The starting design was a helical minibinder of 71 residues that lay with its first and third helices against L-rhamnose mutarotase from Shouchella clausii. Every structure here was predicted, and every verdict on binding was computed from those models rather than measured.

Target sequence: MIRKATVMKVYKDKYDDYKQRHDKLWPEMAEMLKAHGVHHYSIFLLEETGQLFAYLLVEDEDSFSEVAKTEICQKWWAYMAPLMETNDDLSPVSHDLKEVFYLA

Starting binder: NNNYLSVMAVLAMIKAGASEEELEEMARQSQERMEEMERLGEEGEEAEEEYMDMEINLDIAKRQLAKMRAQ

Co-folded model of the target and the binder:
Amino acid sequence: MIRKATVMKVYKDKYDDYKQRHDKLWPEMAEMLKAHGVHHYSIFLLEETGQLFAYLLVEDEDSFSEVAKTEICQKWWAYMAPLMETNDDLSPVSHDLKEVFYLA
Amino acid sequence: NNNYLSVMAVLAMIKAGASEEELEEMARQSQERMEEMERLGEEGEEAEEEYMDMEINLDIAKRQLAKMRAQ
Repeated sequence: MIRKATVMKVYKDKYDDYKQRHDKLWPEMAEMLKAHGVHHYSIFLLEETGQLFAYLLVEDEDSFSEVAKTEICQKWWAYMAPLMETNDDLSPVSHDLKEVFYLA
Repeated sequence: NNNYLSVMAVLAMIKAGASEEELEEMARQSQERMEEMERLGEEGEEAEEEYMDMEINLDIAKRQLAKMRAQ
């Protein structure tokens, strides 16, 4: 599987709300992610900056690229948008991180 | 009657260039529906989904209005 990591940003006054919404992740969103080959999805918060570090395993890049096109993903983005920095299409502002070390 | 818009319909209207008047009406309708559901004590899975959809619609309409007014 492919290891992917990204960084996003949540507003400082929204940390608890961000966590609570993910704790109650919509079942349809979870099912969609699994159907697109997403595994071991973790998000870590650096409280000093509001940076959110996402780490996930992906079975296939082409299937994963379709996640953003699903209606449930676009609805989830709209739901989360008040809490975090987003692009005009409400997707999270996100930067891919380069893997510089891996130990199995 | 089901005259309120889905989240996907509101997103599509915004992408197509909804006017301030249209966005204000969508925000008003969403807020009124939420208030009605609270008054009537609507409960259950379907009601919770509708309330969340109205909440999302209200937020994205207000966000787009704020963006348009800042220009």

From the binder's first helix, Val7 rested against target Lys75, and Met8 against Glu71 and Gln74. Along the third helix, binder Met52 met target Trp26 and Tyr79, Asp53 formed a salt bridge with Lys75, and Ile56 sat among Lys75, Ala78 and Tyr79. Farther on, binder Asp59 touched target Pro82, Arg63 lay against Ala81 and hydrogen-bonded to its backbone, and Lys67 paired with Asp88. Each step was made from, and compared with, the best design so far, called the reference.

The first step combined M52I and M54L in the third helix, and predicted affinity rose. Binder Ile52 kept the contact with target Tyr79 but gave up Trp26, while position 54 had no lasting contact before or after. The gain could not be assigned to either mutation alone, and both entered the reference.

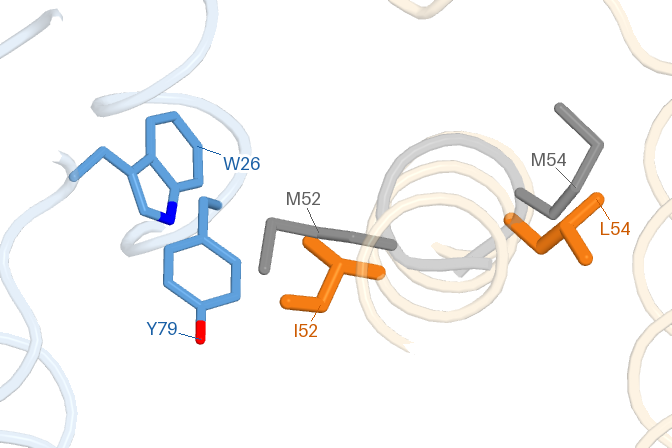
M52I and M54L are shown with target Trp26 and Tyr79, with old side chains gray, new ones orange and target residues blue. Each close-up shows one of several predicted models, with close polar atoms joined by dashes; the text goes by what most predictions agree on, which may be fewer bonds.

M26L, in the second helix, left predicted affinity about the same. Neither side chain engaged the target, which probably explains why one hydrophobic residue could stand in for another. The reference kept Met26.

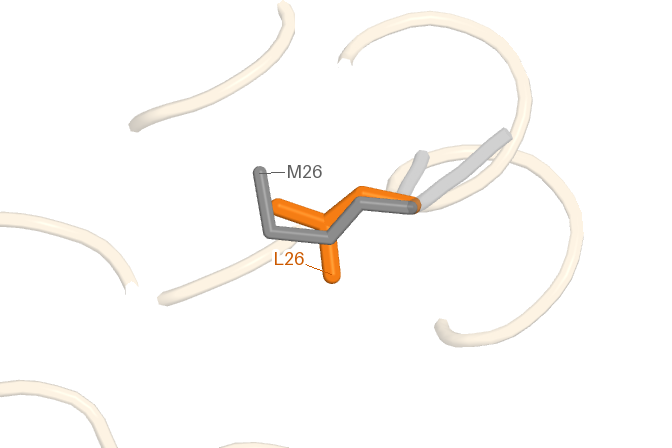
M26L is shown with no target residue near enough to draw.

M8L together with the loop mutation S19T gave a far poorer predicted binder. Leu8 still met target Glu71 and Gln74, and position 19 stayed off the interface. Elsewhere, binder Ile52 traded target Tyr79 for Trp26, while binder Leu11 and Ile60 settled against target Leu90. This suggested a shift in how the binder sat, and the pair was dropped.

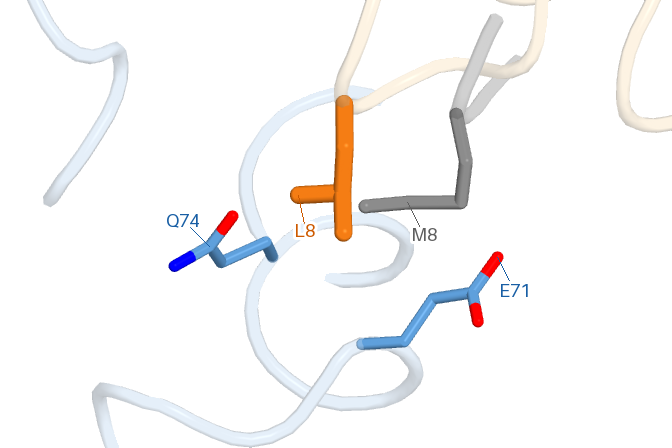
M8L is shown beside target Glu71 and Gln74.

V7D with R63Y was predicted to weaken binding greatly. The binder could no longer be placed reliably, so its new contacts were unknown. Aspartate put a charge where valine had packed against target Lys75, and tyrosine replaced the arginine that had bonded to the backbone of target Ala81. Either change might have been responsible, and neither was kept.

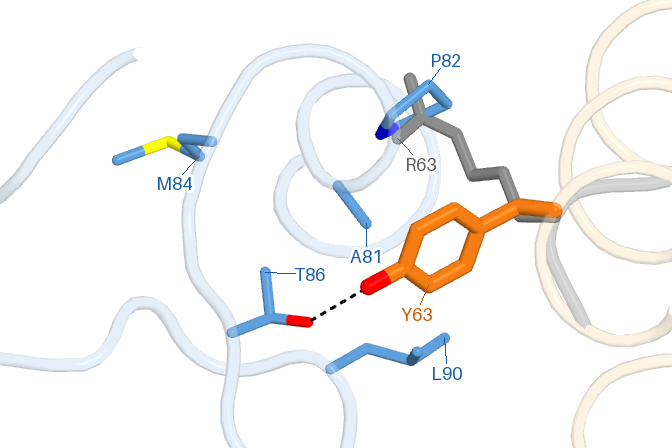
R63Y is shown near target Ala81, Pro82, Thr86 and Leu90, with the old binder laid onto the new pose.

With I56E, predicted affinity fell sharply. Isoleucine had rested on target Ala78 and Tyr79, whereas the glutamate variant found no dependable binding position. Burying a carboxylate against such a nonpolar patch was probably too costly, and Ile56 stayed.

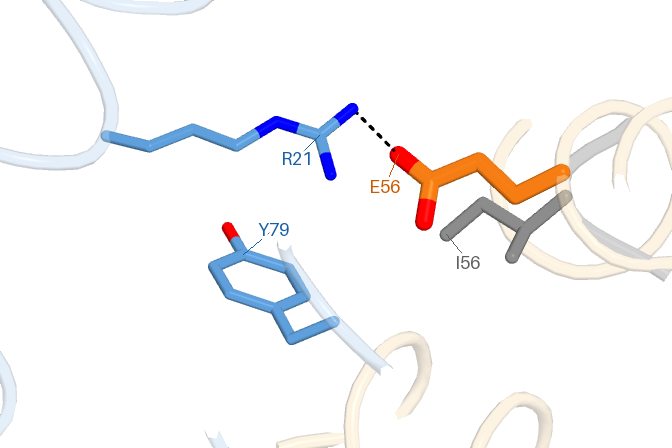
I56E is shown with target Arg21 and Tyr79, with the old binder superimposed on the new pose.

M8Y was expected to reduce affinity. The ring kept target Glu71 but exchanged Gln74 for Lys75, while binder Leu11 picked up Gln74 and binder Ile60 reached Ala78. A rigid ring may have fitted this site less well than flexible methionine, despite the added contacts, and the reference stood.

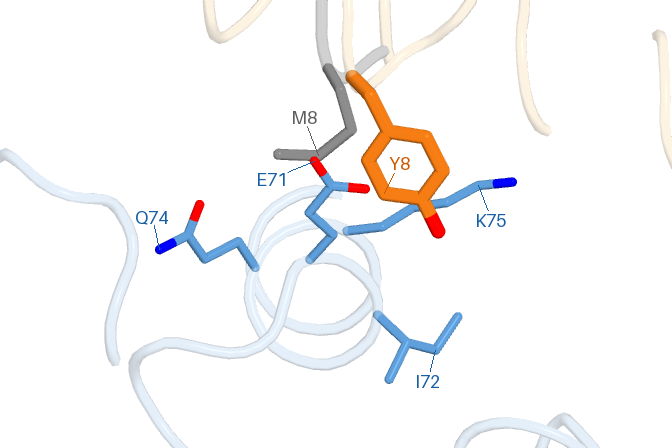
M8Y is shown among target Glu71, Ile72, Gln74 and Lys75.

I56L produced a much poorer predicted binder and was set aside. No trustworthy arrangement replaced the packing of isoleucine on target Ala78 and Tyr79. Leucine matches isoleucine in size and is similarly hydrophobic but branches one carbon farther out, so this site appeared to select for shape.

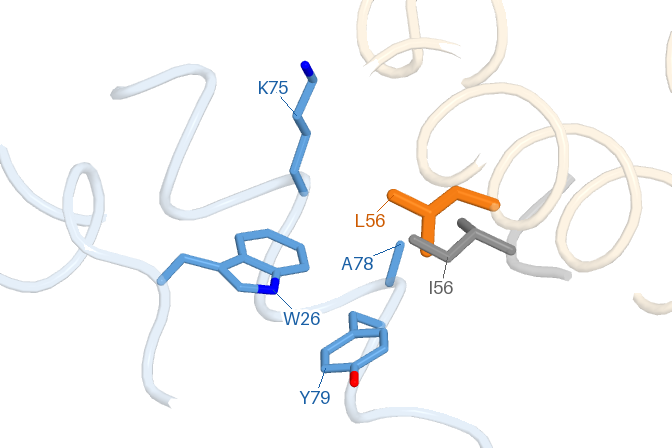
I56L is shown with target Trp26, Lys75, Ala78 and Tyr79.

I60L, one turn along the third helix, was predicted to strengthen binding. Both side chains only grazed target Ala78 and Leu90, although binder Arg63 moved its packing from target Ala81 to Leu90. That adjustment, or leucine's greater preference for helices, may have helped. Leu60 was carried forward.

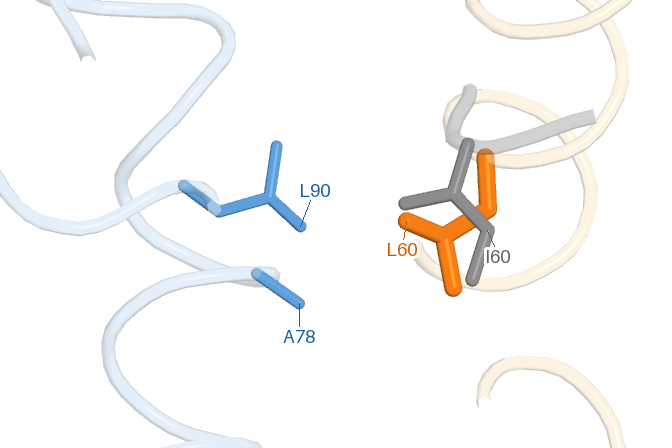
I60L is shown near target Ala78 and Leu90.

When M8L was made alone, predicted affinity fell. Leucine held target Glu71 but lost Gln74. Binder Ile56 and Asp59 also lost target Lys75 and Pro82, respectively, and binder Arg63 slipped back from Leu90 to Ala81. The branched side chain seemed a poor substitute for methionine's slender one, so Met8 remained.

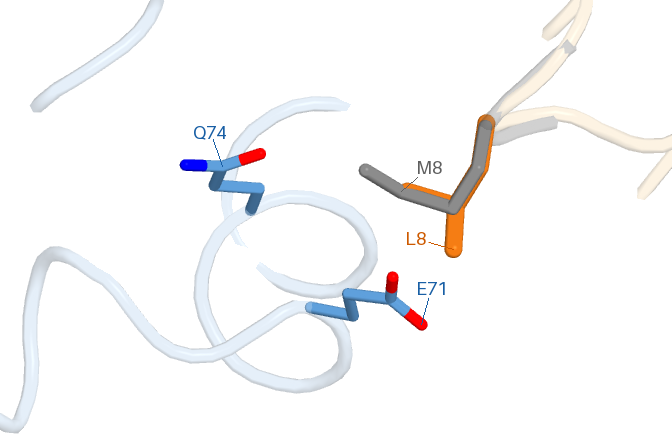
M8L is shown facing target Glu71 and Gln74.

The pair L11K and E48R was expected to reduce affinity. In the first helix, position 11 went from brushing target Leu90 to brushing Gln74, and in the third, Arg48 made faint new contact with target Lys24 and Trp26. Among other shifts, binder Glu55 gained a salt bridge to target Arg21, but binder Val7 and Met8 lost Lys75 and Gln74, respectively. Looser packing of the first helix may have outweighed the gains, and both mutations were discarded.

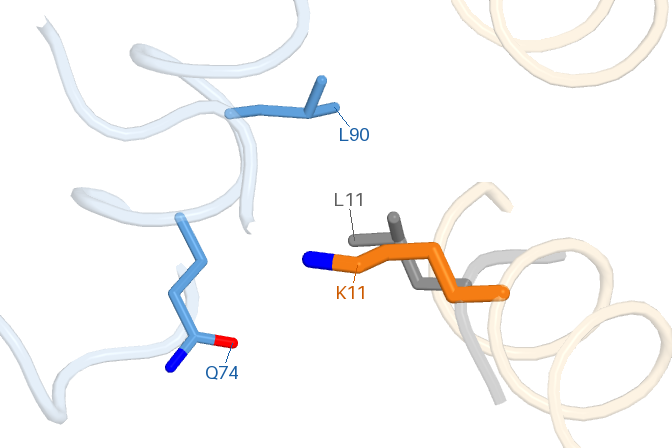
L11K is shown with target Gln74 and Leu90.

D59Y made a better predicted binder. Aspartate had touched only target Pro82, while tyrosine covered both Ala81 and Pro82, whose nonpolar surfaces probably suited an aromatic ring better than a carboxylate. Around it, binder Glu55 paired with target Arg21, Leu60 closed onto target Leu90, and Arg63 hydrogen-bonded to target Thr86. Tyr59 joined the reference.

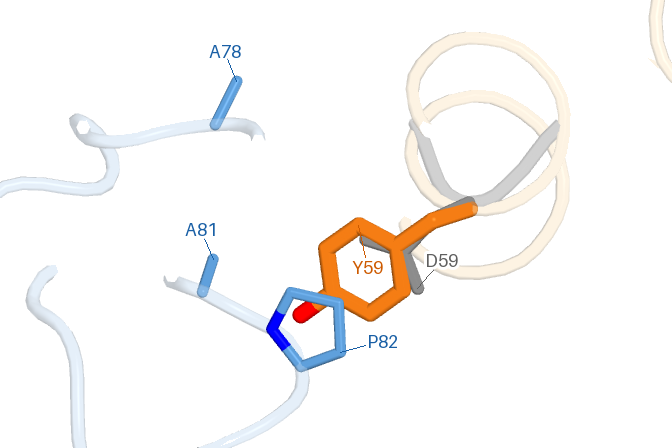
D59Y is shown with target Ala78, Ala81 and Pro82.

K67R, near the end of the third helix, had little effect on predicted binding. Arginine preserved the salt bridge to target Asp88, suggesting that either positive side chain could serve. Binder Arg63 lost its hydrogen bond to target Thr86 without evident cost, and Lys67 was retained.

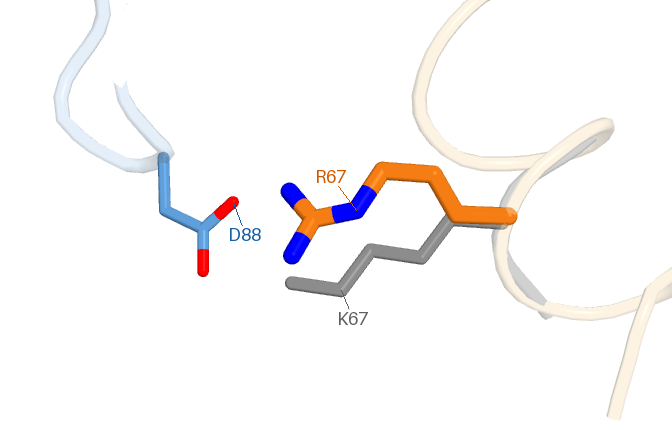
K67R is shown opposite target Asp88.

I56R was expected to reduce affinity severely. Isoleucine had fitted against target Lys75, Ala78 and Tyr79, but with arginine the complex could not be modelled with confidence. A long, charged side chain presumably matched neither the shape nor the chemistry of the site, and the reference was unchanged.

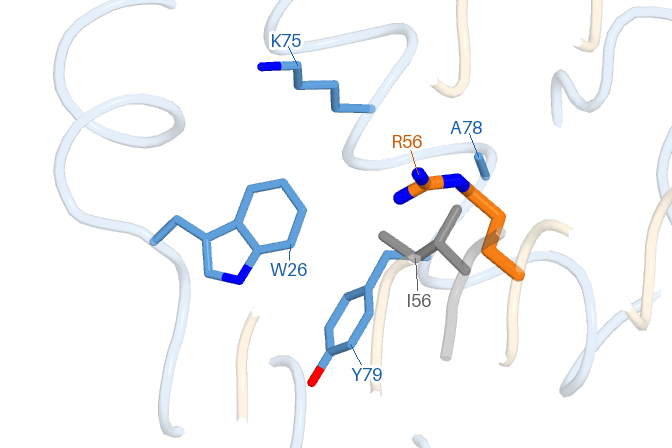
I56R is shown among target Trp26, Lys75, Ala78 and Tyr79.

After I52L, predicted affinity held roughly steady. Leucine kept target Tyr79 and added Trp26, while the salt bridge from binder Glu55 to target Arg21 disappeared. These changes may have offset each other, and Ile52 stayed.

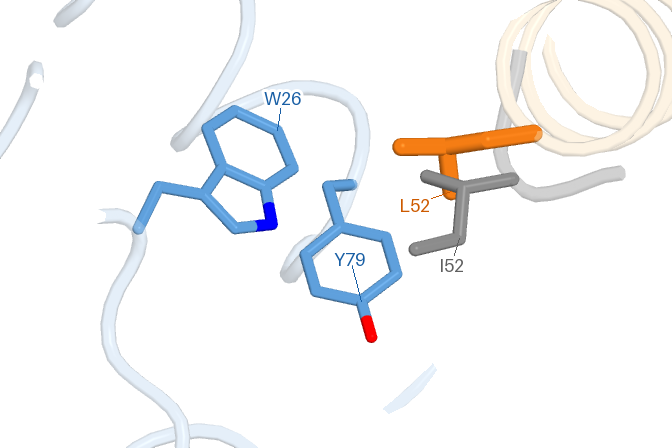
I52L is shown beside target Trp26 and Tyr79.

Y59F probably gave a poorer predicted binder and was not adopted. Without the hydroxyl, the ring still covered target Ala81 and Pro82. Binder Arg63 lost its bond to target Thr86, but the same loss had been tolerated with K67R, so the contacts did not clearly explain the result.

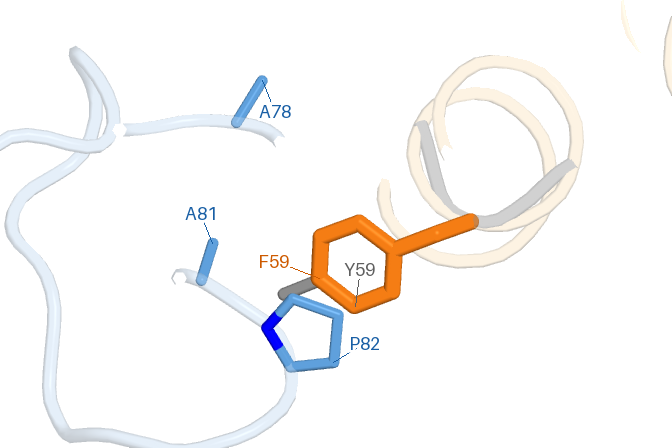
Y59F is shown near target Ala78, Ala81 and Pro82.

Combining Y59V and K67F made predicted affinity fall steeply. Valine reached target Pro82 but not Ala81, and phenylalanine abandoned the salt bridge to target Asp88. Binder Glu55, Leu60 and Arg63 also lost their respective links to target Arg21, Leu90 and the Asn87 backbone. The costs of the missing ring and the missing charge could not be separated, and the pair was rejected.

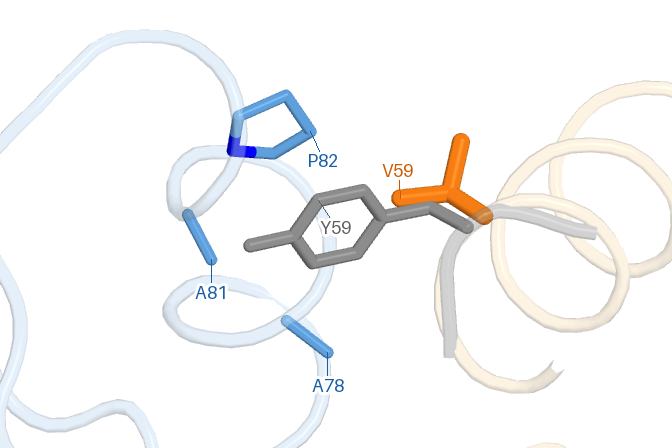
Y59V is shown with target Ala78, Ala81 and Pro82.

M8Q was predicted to bind about as well as the reference, which kept methionine. Glutamine lay against target Glu71 and replaced packing on Gln74 with a hydrogen bond. Meanwhile binder Ile52 gained target Trp26, and binder Arg63 lost its bond to Thr86. Being unbranched, neutral and of similar length, glutamine plausibly filled the same space as methionine.

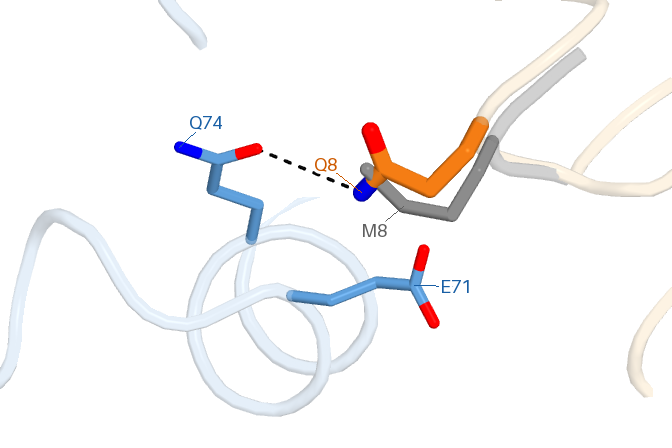
M8Q is shown next to target Glu71 and Gln74.

I52Y with Y59W yielded a far poorer predicted binder and was not kept. The old side chains had met target Tyr79 at one site and Ala81 and Pro82 at the other, but the variant's placement was too uncertain to read. Added bulk at either position may have kept the third helix from seating.

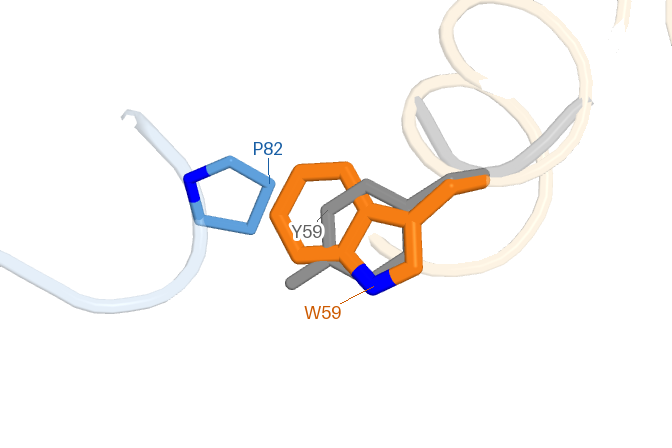
Y59W is shown with target Pro82, with the old binder overlaid on the new pose.

M8K was predicted to weaken binding. Lysine packed against target Glu71 and formed a salt bridge with it, but lost Gln74. Binder Val7, Leu11 and Ile52 gained contacts with target Ala78, Leu90 and Trp26, respectively, while binder Arg63 left Leu90. The ion pair may not have repaid the cost of taking a charge partly out of water, and Met8 was retained.

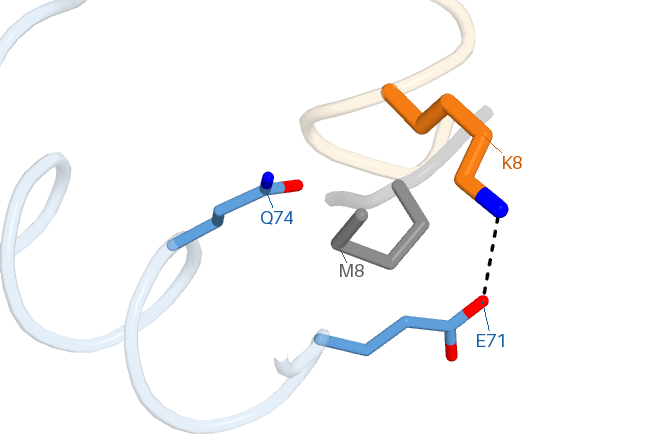
M8K is shown with target Glu71 and Gln74.

The best design overall carried M52I, M54L, D59Y and I60L. It was a far better predicted binder than the start, and its interface was modelled with confidence.

Final binder: NNNYLSVMAVLAMIKAGASEEELEEMARQSQERMEEMERLGEEGEEAEEEYIDLEINLYLAKRQLAKMRAQ

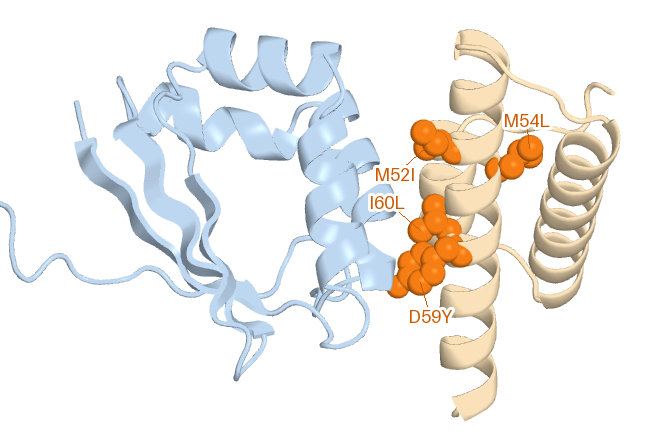
The final complex is shown with the target pale blue, the binder pale orange and the side chains that differ from the start as orange spheres.

Taken together, the predictions favored a binder whose third helix laid well-fitted, largely nonpolar side chains along the target from Lys75 to Pro82. Binder position 56 was the most demanding: it needed isoleucine against target Lys75, Ala78 and Tyr79, and tolerated neither leucine nor the charged residues tried. Position 59 did best with tyrosine over target Ala81 and Pro82, position 60 with leucine by target Leu90, and position 52 with isoleucine or leucine on target Tyr79. In the first helix, position 8 favored an unbranched, neutral side chain, methionine or glutamine, against target Glu71 and Gln74.

Polar contacts surrounded this center in the favored model. Binder Asp53 and Glu55 paired with target Lys75 and Arg21, binder Arg63 bonded to target Thr86 and the Asn87 backbone, and either lysine or arginine at position 67 met target Asp88. The predictions disfavored leucine, tyrosine and lysine at position 8, and probably phenylalanine at 59. On the weaker evidence of paired mutations, they also argued against new charges at 7, 11 or 48, tyrosine at 52 or 63, valine or tryptophan at 59, and removing the positive charge at 67.